Mutating a minibinder against the epoxyqueuosine reductase QueH

A tyrosine on one helix of bacterial QueH stands out at this site, with histidine, glutamate and leucine side chains from a 63-residue helical minibinder gathered around it. All structures and outcomes here are computed, with no laboratory measurement behind them.

Target sequence: MKVLLHCCCGPCLGGSFPILEKKIGSGNAAVFWENPNIHPYVEYIQRLNSFLKLSDALGLKVFKGDADYGLNRFLANLRGVYDERRCETCYSMRFEAVAKAAIIHGFEAISTTLFISPYQNHDLLKEIGEKTAQKHGLKLCYVDFRPGFKNTYDVIRENDLYKQKYCGCIFSEYDRFKNDKKLKNPFKEPESS

Starting binder: SEEEVRRIDERDRQEKLPLHEELLSPEVAGDLPAAARVAGQIQRVALKYHLQVQAARRRAAAQ

The predicted pose of the binder on its target:
């Protein structure tokens, strides 16, 4: 079964790919990059470069989507919904992108390195992946990559990859750091108690 | 040095915080052109501090 694997980042590819290869055999996967959720541009470039570096080291064929950097498209698809509900839209955008590429390049199935994350809504992600694959006449090659999550730290070290500080989207950066006491917001009074 | 890089990263996050809060405001979130402008401001801050980090790392590598 030929699988096109959407990759959210380099470390996630490194943790996921050995598990995927064991399931589907050598030579049956290629990797795909389209991540309109990653901002700012500097963060996007660092994550893209890490993905490319690791893909090259693993000898994997790389496909990319129609847009290199998608801030305005991401914002337009969210339609002002910037809380945690945004993640459903983000999942849908990425699965749609890999599905379209899979059709163009003759792949039978899609998957994603997002299945490695203990922080994603795993059941929602699987549901959206199944619906998107069926819509396009493809299969979802579902694999629970979470057992590979702690291997991502070794992948970063062994390949000298950029170490990511948040999940990648502009709203997750704010969520990650908004309550850091060392970072004073000049428009917000200190919490009294 | 690593300490210099950490201080640059802190300033980057500090400068971006009010822009992030503006982006989440109902007025901006409901207006795509406004949201794109604020997100563009966040990008410019990120680029400014990225260049400072690169310069700090070049200085450390030269010594």
């Amino acid at each position: 079964m030929k699988v096109l694997l959407h990759c959210c980042c380099g470390p996630c590819l490194g943790g996921s790919f050995p598990i995927l290869e064991k399931k589907i055999g050598s030579g049956n996967a290629a990797v795909f990059w389209e991540n309109p959720n990653i901002h700012p541009y500097v963060e996007y470039i660092q994550r893209l470069n890490s993905f490319l570096k690791l893909s090259d080291a693993l000898g994997l064929k790389v496909f990319k989507g129609d847009a290199d950097y998608g801030l305005n498209r991401f914002l337009a698809n969210l339609r002002g919904v910037y809380d945690e509900r945004r993640c459903e839209t983000c999942y849908s955008m990425r699965f749609e992108a890999v599905a379209k590429a899979a059709i163009i390049h003759g792949f039978e199935a899609i998957s994603t390195t997002l299945f490695i994350s203990p922080y994603q809504n795993h059941d929602l992600l699987k549901e959206i992946g199944e619906k998107t694959a069926q819509k396009h006449g493809l299969k979802l090659c579902y694999v629970d990559f979470r057992p590979g999550f702690k291997n991502t730290y070794d992948v970063i070290r062994e390949n000298d990859l950029y170490k990511q500080k948040y999940c990648g989207c502009i709203f997750s950066e704010y969520d990650r750091f908004k309550n850091d006491k060392k970072l004073k917001n000049p428009f917000k009074e200190p919490e009294s108690s | 040095s690593e300490e210099e890089v950490r201080r640059i990263d802190e300033r980057d996050r500090q400068e971006k915080l009010p822009l992030h809060e503006e982006l989440l405001s109902p007025e901006v979130a409901g207006d795509l052109p406004a949201a794109a402008r604020v997100a563009g401001q966040i990008q410019r801050v990120a680029l400014k501090y990225h260049l400072q980090v690169q310069a700090a790392r070049r200085r450390a590598a030269a010594q």

That tyrosine is target Tyr174. Binder helix 1 lies against it and against target Ile170, Phe171, Glu173 and Phe177. Binder helix 2 touches target Tyr82, while helix 3 runs from target Leu75 and Leu71 to Tyr69, Pro40 and Val42. Each mutant is made from the running best, initially the starting binder, and compared with it.

1. A29F is a poorer predicted binder. Binder Ala29, in helix 2, rests against the target loop residue Tyr82, and with phenylalanine there the complex cannot be modelled reliably. The loop probably leaves room for a methyl group but not a ring.

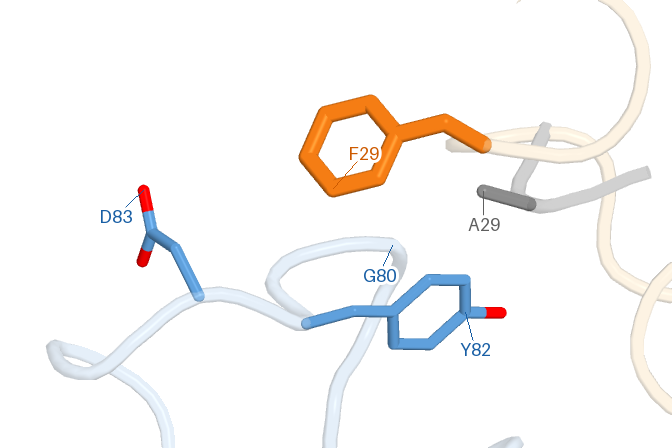
A29F near target Gly80, Tyr82 and Asp83, with the old side chain in gray, the new one in orange and target residues in blue. Only one of the repeated predictions is pictured each time, with dashes for its possible hydrogen bonds; a bond that most other predictions lack is treated as absent in the text.

2. H20R/G40A is expected to hurt. Binder His20, in helix 1, sits against target Ile170, Glu173 and Tyr174 and hydrogen bonds to Glu173, whereas binder Gly40 in helix 3 has no consistent partner. The mutant's placement is uncertain, and this pair alone cannot show which mutation is responsible.

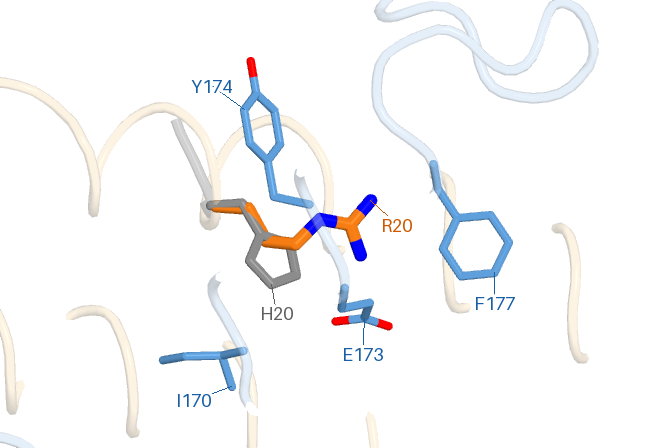
H20R with target Ile170, Glu173, Tyr174 and Phe177.

3. With R13D/Q43M, predicted binding is weaker. Binder Arg13 in helix 1 lies on target Phe177 and Leu183, near the like charge of Lys165. Binder Gln43 in helix 3 touches target Pro40 and Tyr69, hydrogen bonding to Tyr69 and the Tyr41 backbone. No dependable arrangement emerges for the mutant, so either change could account for the loss.

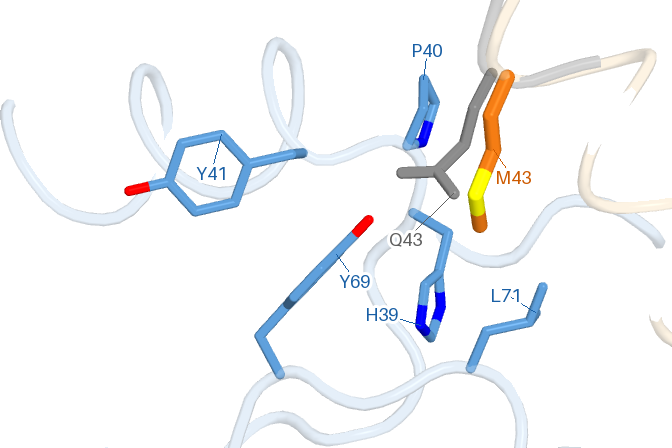
Q43M among target His39, Pro40, Tyr41, Tyr69 and Leu71.

4. H20R alone gives a poorer predicted binder, so it needs no help from G40A to do harm. Arginine might seem a natural partner for target Glu173, yet the mutant finds no clear binding position. Its long, charged side chain may fit badly where histidine nestles against target Ile170 and Tyr174.

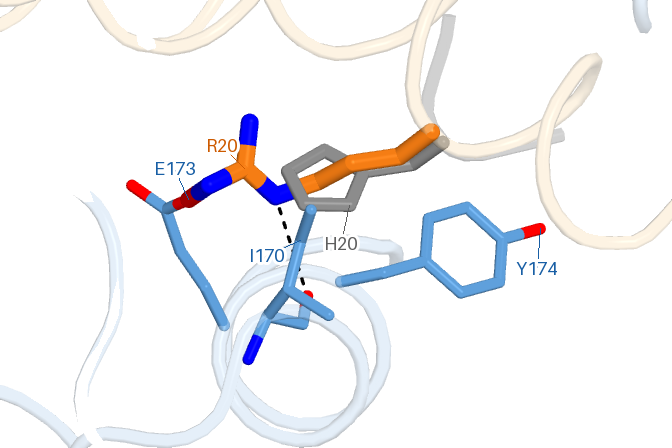
H20R beside target Ile170, Glu173 and Tyr174.

5. Q43M by itself also weakens predicted binding. The new contacts are uncertain, but methionine lacks the amide with which glutamine bonds to target Tyr69 and the Tyr41 backbone. This suggests that the spot wants a polar group. The starting binder remains the running best.

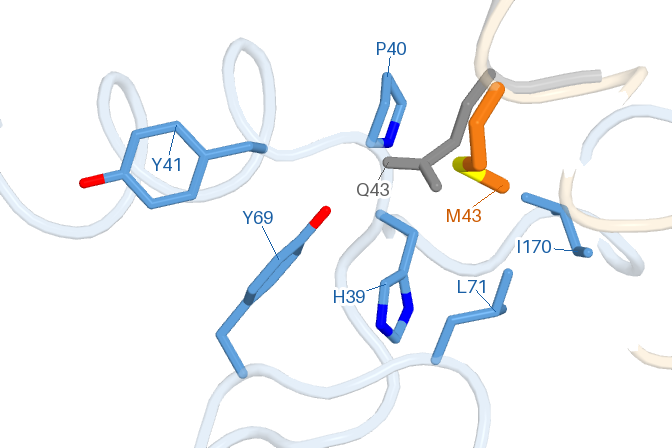
Q43M with target Pro40, Tyr41, Tyr69, Leu71 and Ile170.

6. A36F is a far better predicted binder. Binder Ala36 in helix 3 only grazes target Asn72 and Leu75, whereas phenylalanine settles against both. The ring presumably fills a gap and buries nonpolar surface, outweighing the loss of binder Ile42's contact with target Ile170 and binder Gln43's bond to the target Tyr41 backbone. This mutant becomes the running best.

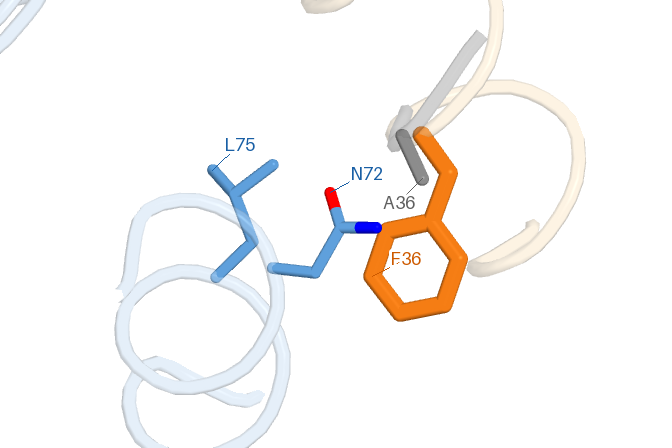
A36F facing target Asn72 and Leu75.

7. R6K/L23H makes predicted binding much weaker, and the binder can no longer be placed with confidence. In helix 1, binder Arg6 sits near the like charge of target Lys182, and binder Leu23 lies among target Tyr82, Ile170 and Phe171. Since lysine keeps the charge, a polar histidine in that hydrophobic patch is the likelier cause, though the mutations are not separated.

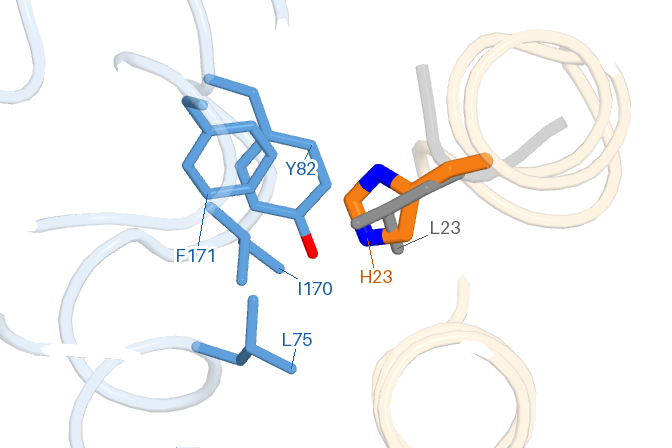
L23H laid onto the earlier design's pose, with target Leu75, Tyr82, Ile170 and Phe171.

8. A35S leaves predicted binding about the same. Binder Ala35 in helix 3 just brushes target Leu75 and Tyr82, and serine adds a hydrogen bond to Tyr82. The Ile42 and Gln43 contacts that the binder lost with A36F also return. The new bond may only repay the cost of taking a hydroxyl out of water, and the mutation is not kept.

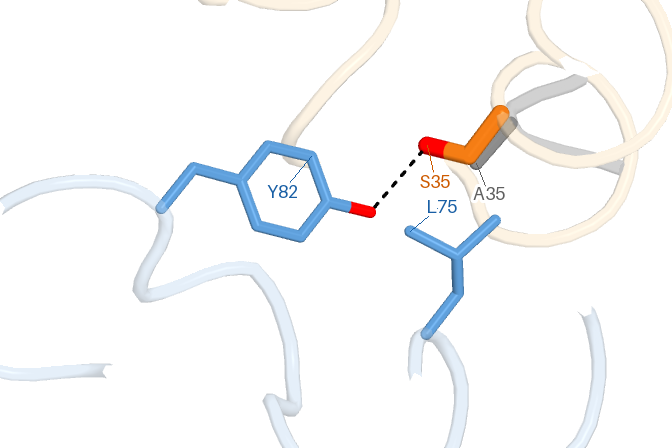
A35S next to target Leu75 and Tyr82.

9. K16Y/A29Y is expected to hurt badly. It removes the charge that lets binder Lys16 in helix 1 form a salt bridge with target Glu173, and again puts a ring where binder Ala29 meets target Tyr82. The modelled complex is unreliable. Crowding would agree with A29F, but the lost salt bridge may matter too.

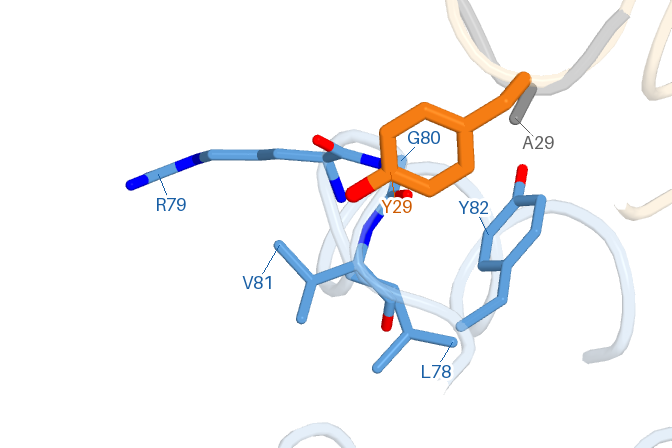
A29Y superimposed on the earlier design's pose, beside target residues Leu78 through Tyr82.

10. H20R, now on the A36F background, is a far poorer predicted binder. In the running best, His20 hydrogen bonds to the target Ile170 backbone and touches Ile170, Glu173 and Tyr174. Arginine again leaves the binding position unresolved, so binder Phe36 does not appear to offset it.

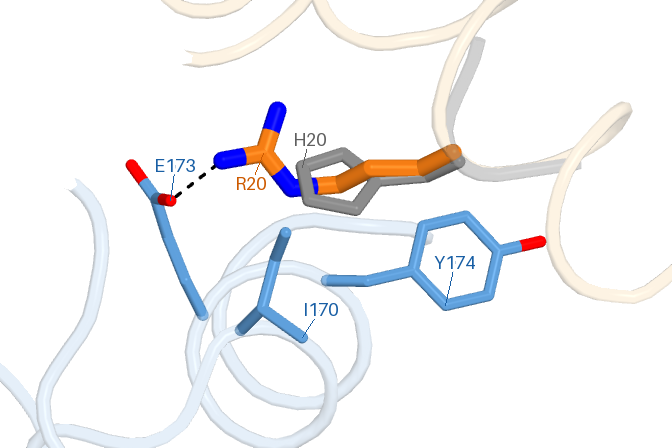
H20R shown with target Ile170, Glu173 and Tyr174.

11. Q43L sharply weakens predicted binding. Binder Gln43 here touches target Pro40, Tyr69 and Leu71 and keeps its hydrogen bond to Tyr69. Leucine yields no trustworthy complex and, like methionine, cannot supply a comparable bond. Nonpolar contact alone seems insufficient at this position.

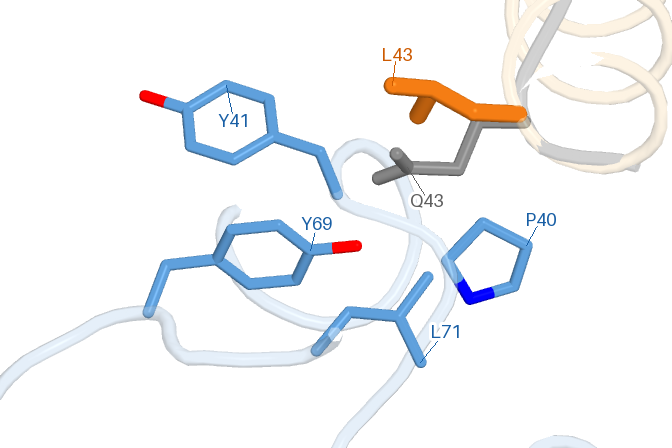
Q43L overlaid on the earlier design's pose, with target Pro40, Tyr41, Tyr69 and Leu71.

12. With E21F, predicted binding is far weaker. Binder Glu21 in helix 1 leans on target Tyr174 and hydrogen bonds to it, while phenylalanine touches target Phe187 instead. Binder His20 also loses its bond to the target Ile170 backbone. Binder Gln14, Leu17 and Ile42 gain contacts, but these apparently cannot replace the grip around Tyr174.

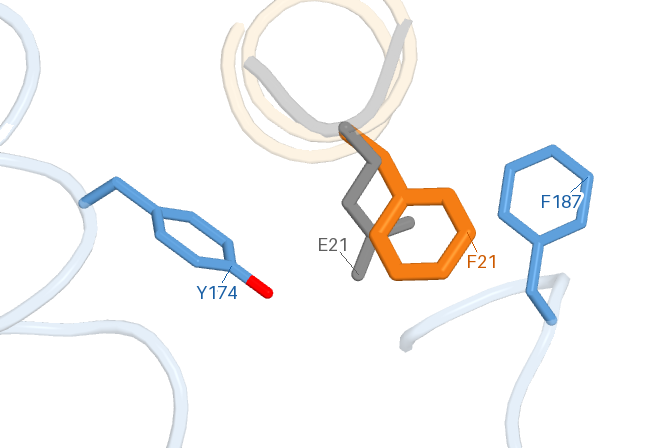
E21F with target Tyr174 and Phe187.

13. H20T makes little difference to predicted binding. Threonine gives up histidine's contacts with target Ile170 and Glu173, keeps Tyr174 and adds Phe171. Elsewhere, binder Arg13 gains a salt bridge to target Glu173 and binder Leu17 reaches target Phe177, while binder Asp9, Leu23 and Leu32 part from target Lys165, Ile170 and Leu75, respectively. A compact, neutral residue seems tolerable here, with gains balancing losses. The running best keeps His20.

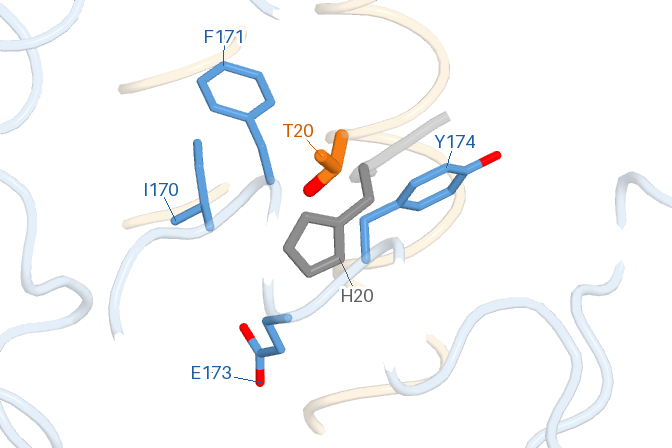
H20T among target Ile170, Phe171, Glu173 and Tyr174.

14. Q43W produces a much poorer predicted binder, with no settled position on the target. The bulky indole is probably hard to fit among target Pro40, Tyr69 and Leu71, and is unlikely to reproduce glutamine's hydrogen bond to Tyr69.

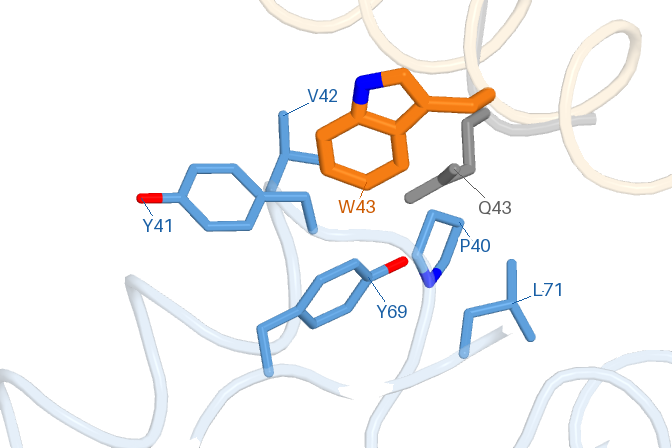
Q43W placed on the earlier design's pose, near target Pro40, Tyr41, Val42, Tyr69 and Leu71.

15. A39M is expected to hurt greatly. Binder Ala39 in helix 3 touches target Leu71, and methionine extends to target His39 and Ile170 as well. Binder Gln43 regains its bond to the target Tyr41 backbone but leaves Leu71, binder His50 reaches target Gln46, and binder His20 loses its bond to target Ile170. The contacts do not readily explain so large a drop, though the longer side chain may disturb how both helices sit.

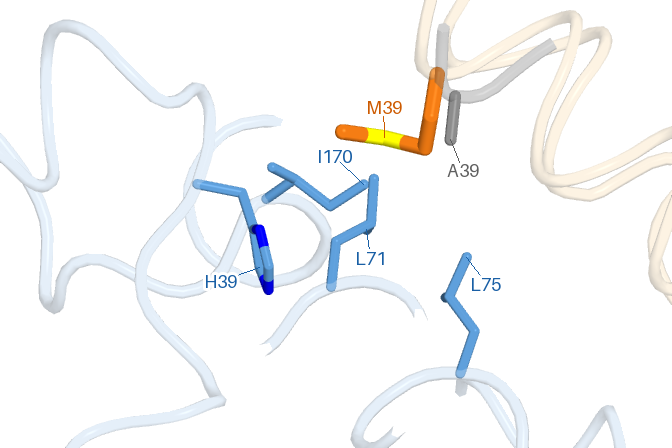
A39M with target His39, Leu71, Leu75 and Ile170.

16. L23P leaves predicted binding far weaker and the complex poorly defined. Proline lacks the reach of binder Leu23 into target Tyr82, Ile170 and Phe171. It also has no backbone amide hydrogen, so it may distort helix 1 as well as vacate the hydrophobic patch.

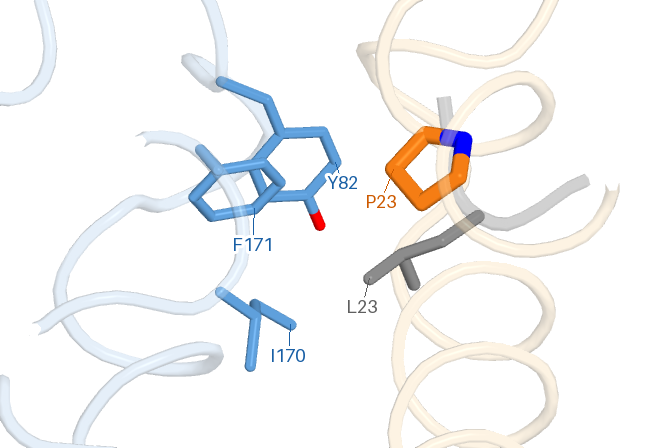
L23P opposite target Tyr82, Ile170 and Phe171.

17. A46I is a much poorer predicted binder. Binder Ala46 in helix 3 lies against target Pro40, and no reliable contacts can be assigned to its replacement. The larger, branched isoleucine plausibly keeps the helix from approaching this loop. The running best still carries only A36F.

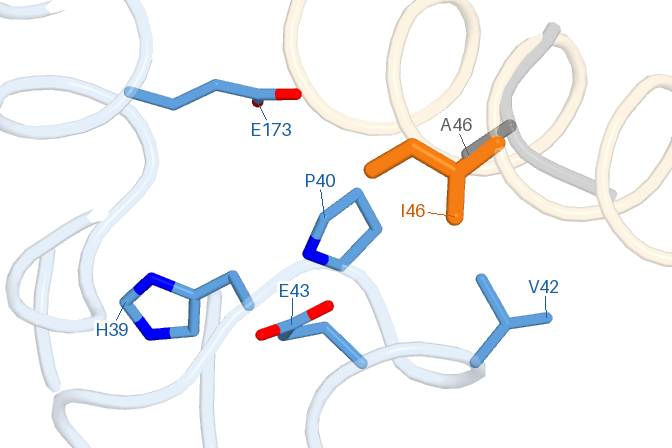
A46I laid onto the earlier design's pose, with target His39, Pro40, Val42, Glu43 and Glu173.

18. E10W/Q43D is expected to help. In helix 1, binder Glu10 pairs with target Lys182, whereas tryptophan hydrogen bonds to the target Leu183 backbone and rests on Pro186. Binder Asp43 gives up glutamine's contacts with target Pro40 and Leu71, but stays against Tyr69 and bonds to both it and the Tyr41 backbone, consistent with a preference for a polar group. Binder Asp9 loses its salt bridge with target Lys165, and binder Gln14 leaves target Leu183. Neither mutation is tested alone, so the gain belongs to the pair, and both are kept.

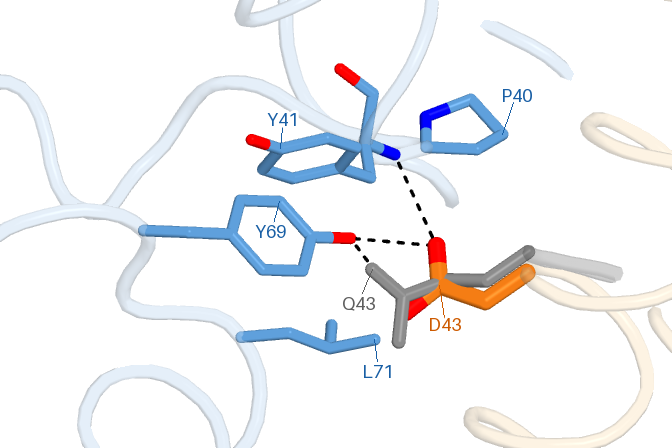
Q43D with target Pro40, Tyr41, Tyr69 and Leu71.

The best design overall is E10W/A36F/Q43D, a far better predicted binder than the start, with a confidently modelled interface.

Final sequence: SEEEVRRIDWRDRQEKLPLHEELLSPEVAGDLPAAFRVAGQIDRVALKYHLQVQAARRRAAAQ

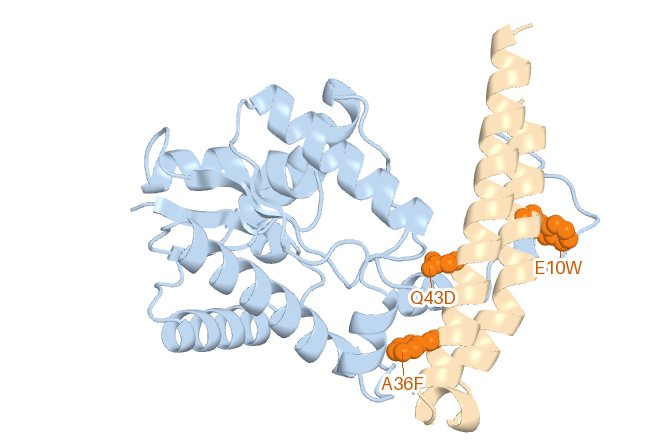
The whole final complex, with the target in pale blue, the binder in pale orange and the side chains of E10W/A36F/Q43D as orange spheres.

The predictions favor a binder that covers the target's hydrophobic patches and adds bulk only where there is room. The clearest gain is phenylalanine at binder position 36, against target Asn72 and Leu75. Binder Leu23 and Leu24 cover target Tyr82 and Phe171, and position 23 appears to need a nonpolar residue suited to a helix. Binder positions 29, 39 and 46 do best as alanine among the residues tried.

Around target Tyr174, the predictions favor a hydrogen-bonding glutamate at binder position 21 and histidine or threonine at 20, with binder Lys16 retained opposite target Glu173. Binder position 43 suits a modestly sized polar side chain that can bond to target Tyr69: glutamine, or aspartate when accompanied by binder Trp10 on target Pro186. The changes to avoid in the binder are arginine at 20, phenylalanine at 21, proline and probably histidine at 23, hydrophobic residues at 43, and large side chains at 29, 39 and 46.